Interviewer: The target is the flagellar protein FliJ from Aneurinibacillus: MSFIYSFQKILDMKEKEKEQAEISYSKSMQALHREQKRLSELVRNKQQVEERMVRKEENISLAELKTNYEYVGHLQRMIVQVNETKVQAEKDVETKQGILSERAMEQKIWEKLKEHSFNKYKERMLQIEQKELDEIAVARYYRQRVKPH

The starting minibinder is: MTAEEVVEKILEESEAFSEAFDNRRKQGIFRSLVKEMLKAFEENAEDSNGPMTPEEFVEDFRELFEIVKSL

In silico complex, binder last:
Amino acid sequence: MSFIYSFQKILDMKEKEKEQAEISYSKSMQALHREQKRLSELVRNKQQVEERMVRKEENISLAELKTNYEYVGHLQRMIVQVNETKVQAEKDVETKQGILSERAMEQKIWEKLKEHSFNKYKERMLQIEQKELDEIAVARYYRQRVKPH
Amino acid sequence: MTAEEVVEKILEESEAFSEAFDNRRKQGIFRSLVKEMLKAFEENAEDSNGPMTPEEFVEDFRELFEIVKSL
């Protein structure tokens, strides 16, 4: 005898939808981490070039100094652009997190309903077992009363 | 009770139960879940191998309300 849940098809669909939302959220987090890393690298590179431009011990040509200055400007423009891309990735993470939260709530509701149905099934099975035991006891009682000695 | 009578009764009760929630998000969630549950009940009624009784469906519907309320 086995438990059959009337809404199992819905629960399975909600579990799949939750898993899909988890994947989407994970991908959005990976995209955000990529932009964070890219920003950190640009900032580090800019700092390194700026430190090199200030060091008095280096014999740096005028051509190298001009090239370094222009490169710092380029890095700063890239930093601004990457920061904007990072902000958009942050917004996408928030969107995906909201969707995942909704799918998780829906799946949890259907799972709780299944737990309720299973508890009712268990109660029914215990009642059937008790009824069978009572029937055996009654049959045994009447067999003893009508049994020849 | 016929399947059509259960569906009509549940639709009427779901509107009343939905209004009992303290926020519109729970109201929307509950209405959506009731529609899914009704669709599954109608599909189950066509399956001669294990149709859900009207009484079982009403019990599950009311439990769904309590679950959403507790969120």

Every structure and outcome here comes from computation, and no binding has been measured.

What happens when the first candidate changes the binder's Glu56 to Gln, Phe57 to Leu and Glu63 to Arg?

Designer: It scores level with the start, which remains the current lead. Arg63 lies against the target's Leu113 and His116 just as Glu did. Leu57 gives up a contact with target Phe7, and Gln56 loses a faint one with target Arg124, at no apparent net cost.

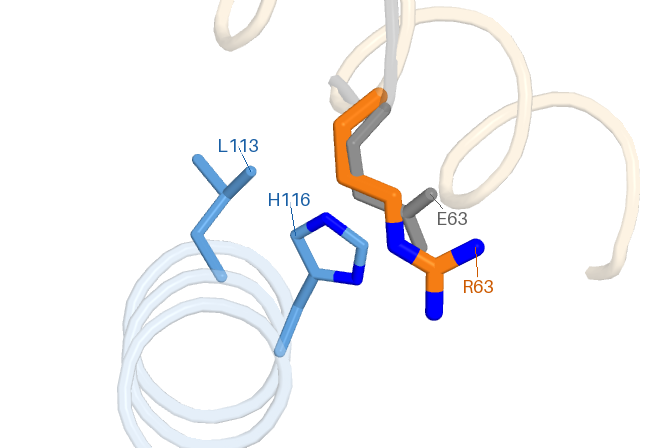
Binder Glu63 to Arg beside target Leu113 and His116, with the old side chain gray, the new one orange and target residues blue. Dashes in these pictures mark polar contacts in a single prediction; only those that persist from model to model count as bonds in the text.

Interviewer: What about Ser32 to Lys, Lys39 to Glu and Asn44 to Met?

Designer: That is a predicted gain, and it becomes the current lead. Ser32 had no lasting contact, whereas Lys32 forms a salt bridge with target Glu106, despite the like charges of target Lys14 and Arg103 nearby. Asn44 only grazed target Ser6, but Met44 settles against both Ser6 and Phe7. Position 39 stays off the interface. The charge pair and the added nonpolar contact could each contribute.

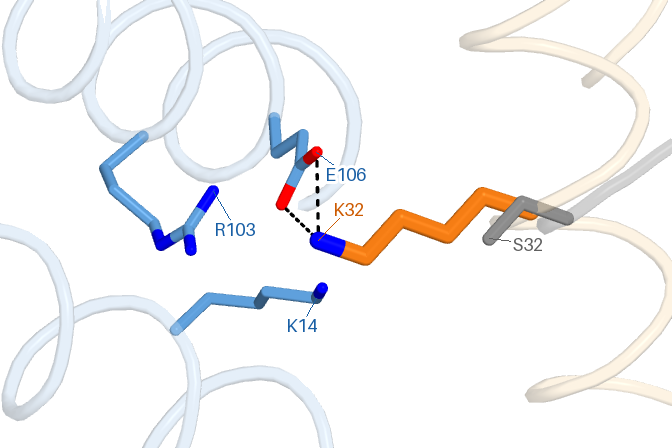
Binder Ser32 to Lys among target Lys14, Arg103 and Glu106.

Interviewer: With those carried forward, how do Ile29 to Leu, Leu33 to Phe and Glu63 to Lys fare?

Designer: They are predicted to be tolerated, and the lead stands. Position 29 shifts from target Met105 to Glu106. Phe33 keeps leucine's contacts with target Glu106 and Ile109 and adds Lys14 and Trp110, while Lys63 keeps the same neighbours. Touching more of the target brings no net benefit here.

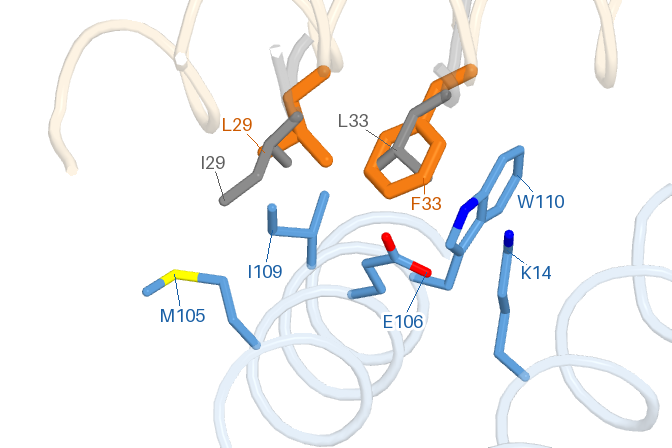
Binder Leu33 to Phe and Ile29 to Leu, with target Lys14, Met105, Glu106, Ile109 and Trp110.

Interviewer: And Phe41 to Thr, Phe57 to Arg and Glu63 to Arg?

Designer: This candidate scores below the current lead. Arg57 loses target Phe7, and binder Glu59 loses its salt bridge to target Lys120; contacts at 41 and 63 hold steady. Leu57 lost Phe7 too and was tolerated, so I suspect the added charge, or poorer packing within the binder once both rings are gone.

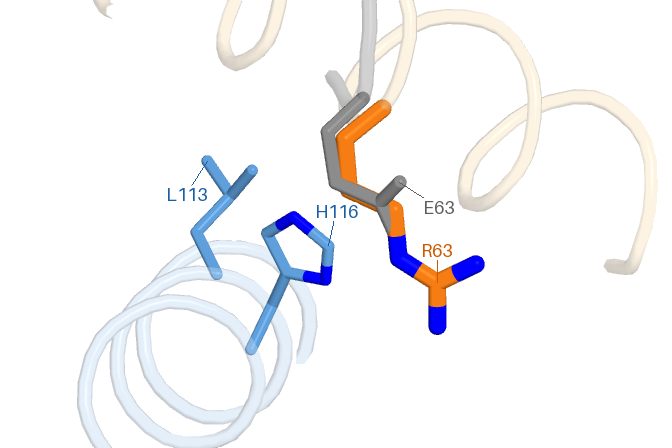
Binder Glu63 to Arg next to target Leu113 and His116.

Interviewer: What comes of Asp60 to Ala with Leu64 to His?

Designer: A large predicted loss, with no reliable placement of the binder. In the lead, Asp60 touches target Phe7 and pairs with Lys120, while Leu64 rests on target Leu113. Removing the charge or putting a polar ring on that nonpolar surface could be responsible.

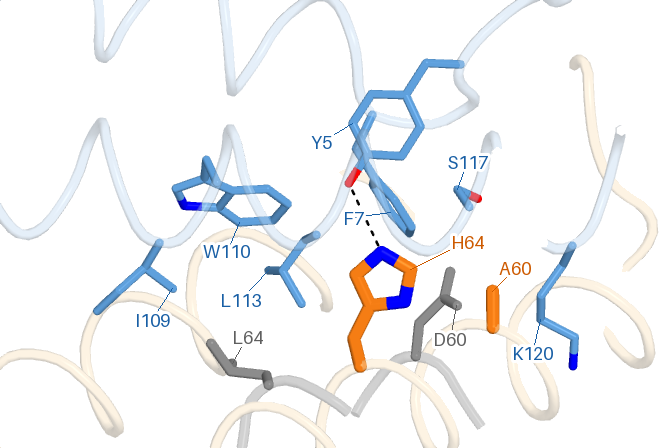
Binder Leu64 to His and Asp60 to Ala, with target Tyr5, Phe7, Ile109, Trp110, Leu113, Ser117 and Lys120.

Interviewer: Suppose Leu64 to His comes with Glu63 to Trp instead.

Designer: That scores far below the lead. His64 touches target Trp110 as well as Leu113, while Trp63 keeps His116 but leaves Leu113. With Asp60 intact this time, suspicion falls on the histidine, though it isn't isolated.

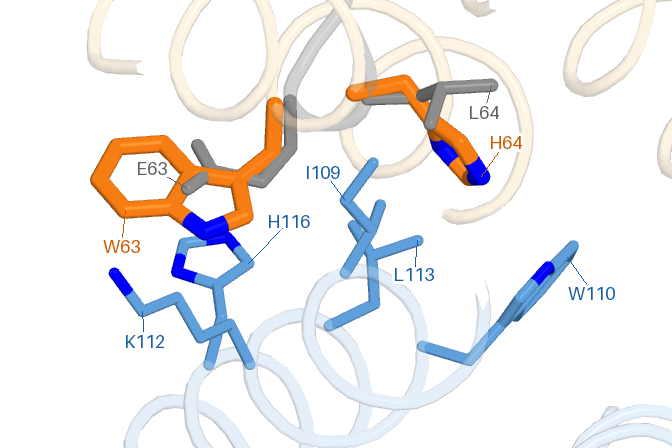
Binder Leu64 to His and Glu63 to Trp, with target Ile109, Trp110, Lys112, Leu113 and His116.

Interviewer: How about Glu59 to Ile and Asp60 to Tyr?

Designer: No real change is predicted, so the lead stays. Both salt bridges to target Lys120 go, but binder Glu63 picks one up. Tyr60 keeps target Phe7, reaches Leu113 and hydrogen-bonds to Ser117, while binder Leu64 slips off Leu113. The new interactions may offset the lost ones.

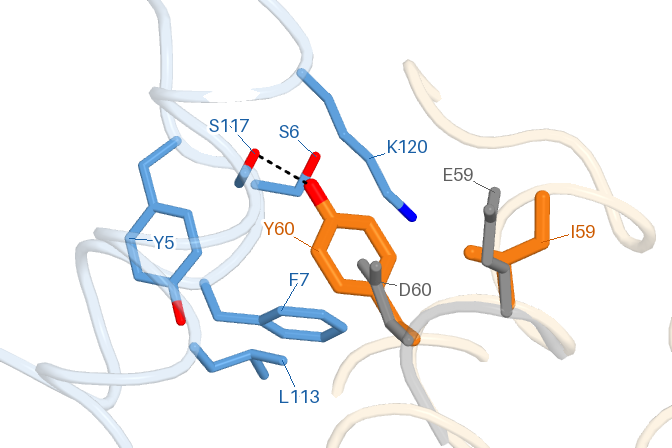
Binder Asp60 to Tyr and Glu59 to Ile, with target Tyr5, Ser6, Phe7, Leu113, Ser117 and Lys120.

Interviewer: And Glu63 to Arg together with Leu64 to Glu?

Designer: The pair is predicted to be severely damaging. Glu64 still meets target Leu113, Arg63 keeps only His116, and binder Leu71 loses target Met105. Arg63 appeared in a tolerated candidate, so the likelier cause is the cost of stripping water from a charge at position 64.

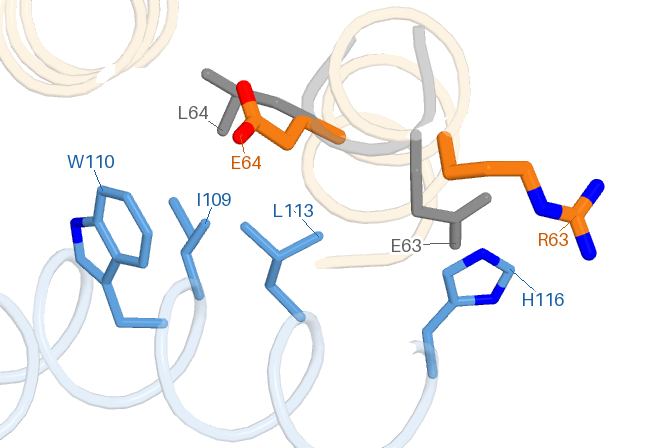
Binder Leu64 to Glu and Glu63 to Arg, with target Ile109, Trp110, Leu113 and His116.

Interviewer: Where do Leu33 to Ile, Met37 to Glu and Glu59 to Trp land?

Designer: Below the current lead. Ile33 trades target Glu106 for Trp110, and Trp59 abandons target Lys120. Glu37 keeps methionine's neighbours, target Phe7 and Trp110, but an acid is probably a poor match for those rings. The separate effects can't be untangled.

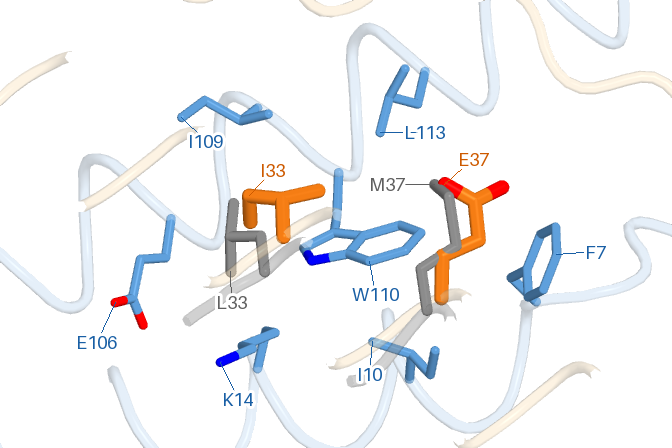
Binder Leu33 to Ile and Met37 to Glu, with target Phe7, Ile10, Lys14, Glu106, Ile109, Trp110 and Leu113.

Interviewer: What if Glu59 to Trp is paired with Glu63 to Tyr?

Designer: The result is a predicted loss. Tyr63 stays on target Leu113 and His116, but Trp59 again loses the salt bridge to Lys120. When Ile59 was tolerated, Glu63 took over that pairing, which tyrosine cannot do. That may explain the difference.

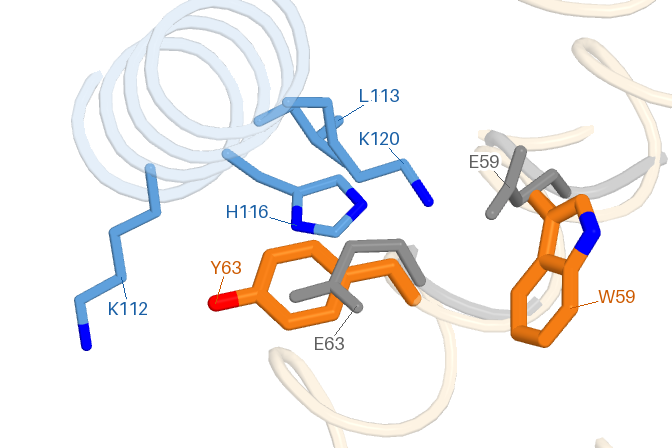
Binder Glu63 to Tyr and Glu59 to Trp, with target Lys112, Leu113, His116 and Lys120.

Interviewer: What do Phe57 to Trp, Ile67 to Phe and Leu71 to Phe do?

Designer: They score far below the lead. Trp57 keeps target Phe7, and Phe71 adds target Lys108 to Met105 and Ile109. Phe67 holds Ile109 and Lys112 but loses Leu113, and binder Glu59 parts from Lys120. These modest shifts don't explain so large a drop, though the bulkier rings may fit poorly.

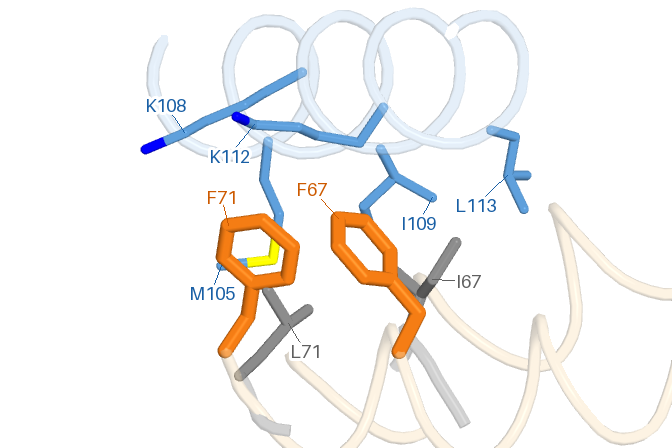
Binder Ile67 to Phe and Leu71 to Phe, with target Met105, Lys108, Ile109, Lys112 and Leu113.

Interviewer: And Arg25 to Asp, Glu59 to Pro and Glu63 to Tyr?

Designer: That combination is predicted to be damaging. Asp25 loses arginine's hydrogen bond to target Ser101, Pro59 only brushes Lys120, and Tyr63 leaves Leu113. Again neither 59 nor 63 offers an acid, and proline may also strain the binder's third helix.

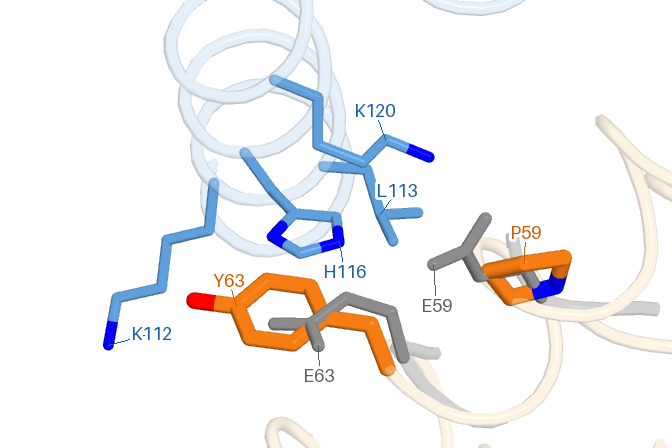
Binder Glu63 to Tyr and Glu59 to Pro, with target Lys112, Leu113, His116 and Lys120.

Interviewer: How does Ala40 to Ser with Leu64 to Lys turn out?

Designer: It is a heavy predicted loss, and the binder finds no convincing position. Ala40 sat against target Phe7 and Ile10, and Leu64 against Leu113. Both substitutions bring polar groups to nonpolar surfaces, and position 64 seems no more hospitable to a positive charge than a negative one.

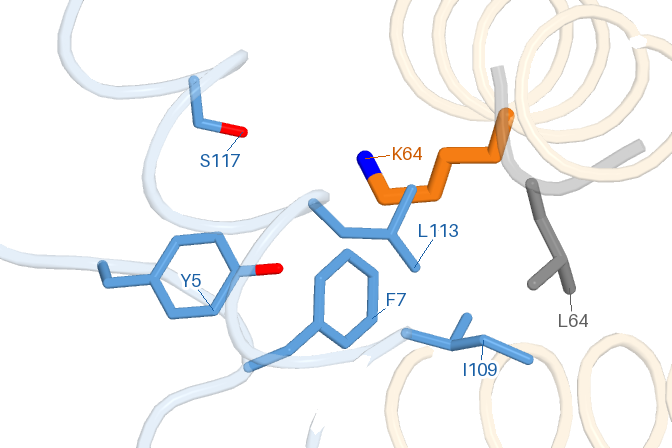
Binder Leu64 to Lys, with target Tyr5, Phe7, Ile109, Leu113 and Ser117.

Interviewer: What about Arg25 to Tyr, Leu33 to Ser and Met52 to Leu?

Designer: They score about even with the lead, which is kept. Tyr25 loses the hydrogen bond to target Ser101, and Ser33 only skims Ile109 and Trp110. Leu52, in a loop, keeps target Phe7 and adds Ser6. Apparently neither that hydrogen bond nor a large nonpolar residue at 33 is essential.

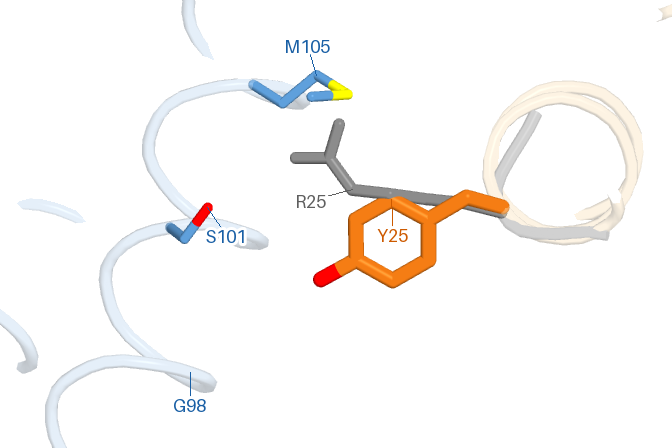
Binder Arg25 to Tyr near target Gly98, Ser101 and Met105.

Interviewer: And Phe41 to Trp with Asp60 to Glu?

Designer: Both together are predicted to be tolerated, without displacing the lead. Position 41 still makes only glancing contact with target Phe7. Glu60 stays on Phe7 and exchanges the Lys120 salt bridge for a hydrogen bond to target Ser117, seemingly an even trade.

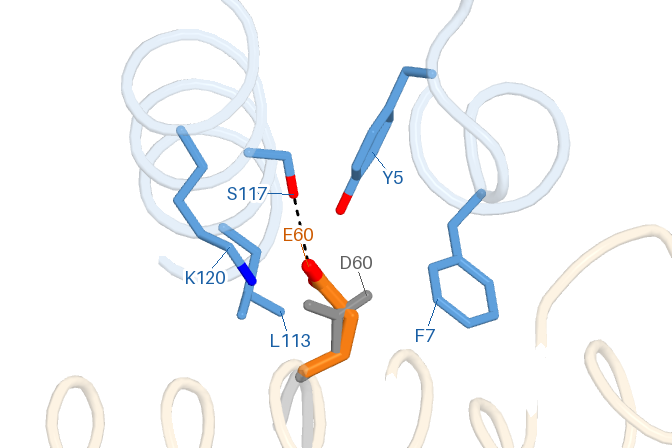
Binder Asp60 to Glu, with target Tyr5, Phe7, Leu113, Ser117 and Lys120.

Interviewer: What follows from Leu33 to Trp, Glu36 to Pro and Leu64 to Lys?

Designer: A large predicted loss, with no dependable complex to inspect. Proline removes the acid that paired with target Lys14 and may kink the second helix, while Trp33 could crowd the site. Lys64 also repeats a substitution from an earlier large loss.

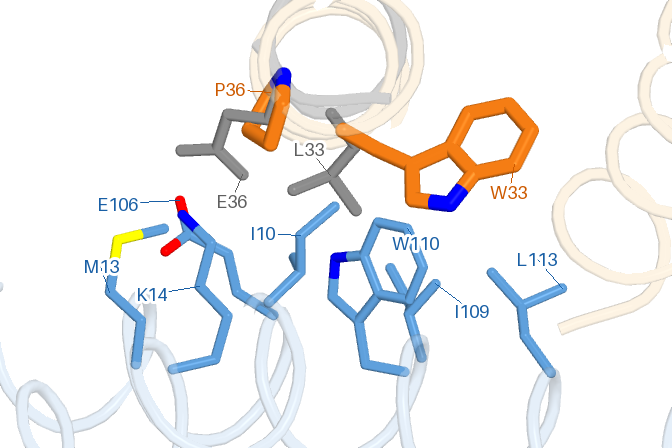
Binder Leu33 to Trp and Glu36 to Pro, with target Ile10, Met13, Lys14, Glu106, Ile109, Trp110 and Leu113.

Interviewer: How about Met37 to Ala, Glu63 to Leu and Leu64 to Gln?

Designer: This scores far below the lead, and its placement is uncertain too. Alanine shortens the side chain that covered target Phe7 and Trp110, Leu63 removes an acid, and Gln64 replaces the leucine on Leu113 with a polar group. Even uncharged polarity looks costly at 64, though the other substitutions may share the blame.

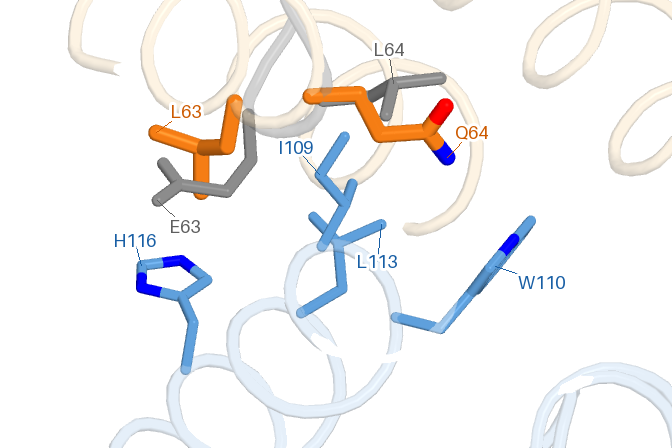
Binder Glu63 to Leu and Leu64 to Gln, with target Ile109, Trp110, Leu113 and His116.

Interviewer: And Leu33 to Gln with Glu63 to Asp?

Designer: These are predicted to be advantageous, and the candidate becomes the current lead. Leu33 simply rested on target Glu106 and Ile109, whereas Gln33 hydrogen-bonds to Lys14, Glu106 and Trp110. Its amide can both donate and accept, which suits that mixed set of partners. Asp63 leaves target Leu113 and His116 for a salt bridge with Lys120. Either substitution, or both, could account for the gain.

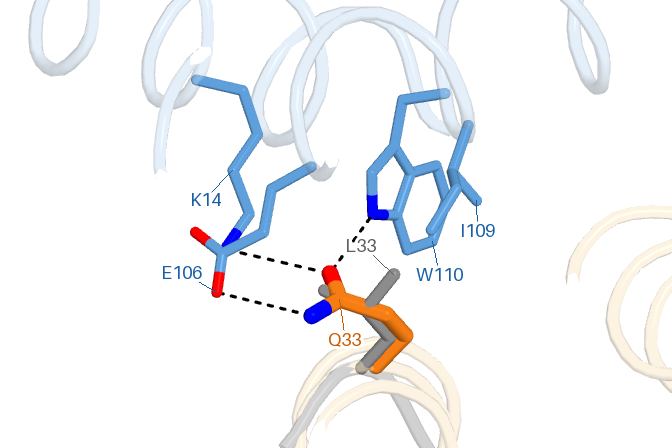
Binder Leu33 to Gln among target Lys14, Glu106, Ile109 and Trp110.

Interviewer: Which design comes out best overall?

Designer: That one, which scores far above the start and has a confidently predicted interface. It carries Ser32 to Lys, Leu33 to Gln, Lys39 to Glu, Asn44 to Met and Glu63 to Asp.

Its sequence is: MTAEEVVEKILEESEAFSEAFDNRRKQGIFRKQVKEMLEAFEEMAEDSNGPMTPEEFVEDFRDLFEIVKSL

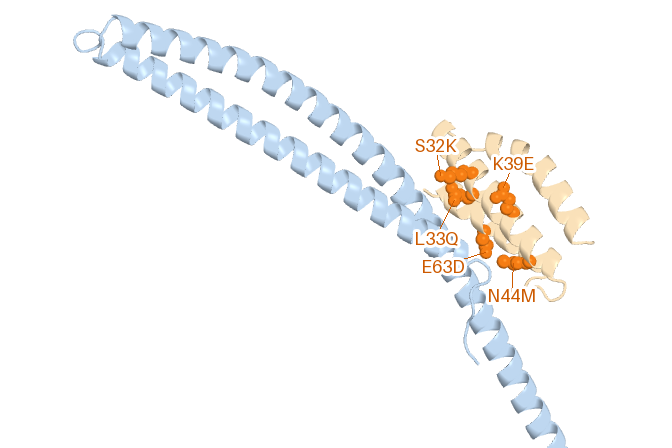
The whole final complex, with the target pale blue, the binder pale orange and side chains that differ from the start as orange spheres.

Interviewer: So what does this target want from a binder?

Designer: The predictions favor nonpolar contacts flanked by well-matched polar ones. Binder Met37, Ala40, Met44, Met52 and Phe57 gather around target Phe7, while Leu64, Ile67, Val68 and Leu71 cover the stretch bearing target Met105, Ile109 and Leu113.

On the polar side, they favor Lys32 facing target Glu106, Glu36 facing Lys14, and a hydrogen-bonding Gln33 between those partners. Acids at 59, 60 and 63 suit target Lys120, though individual salt bridges can be traded away.

Above all, they argue against polar or charged residues at 64, since every candidate with one is a large predicted loss. On thinner evidence, also from combined substitutions, they disfavor bulky rings at 67 and 71, an acid or alanine at 37, proline within the helices, and losing the acids at 59 and 63 together.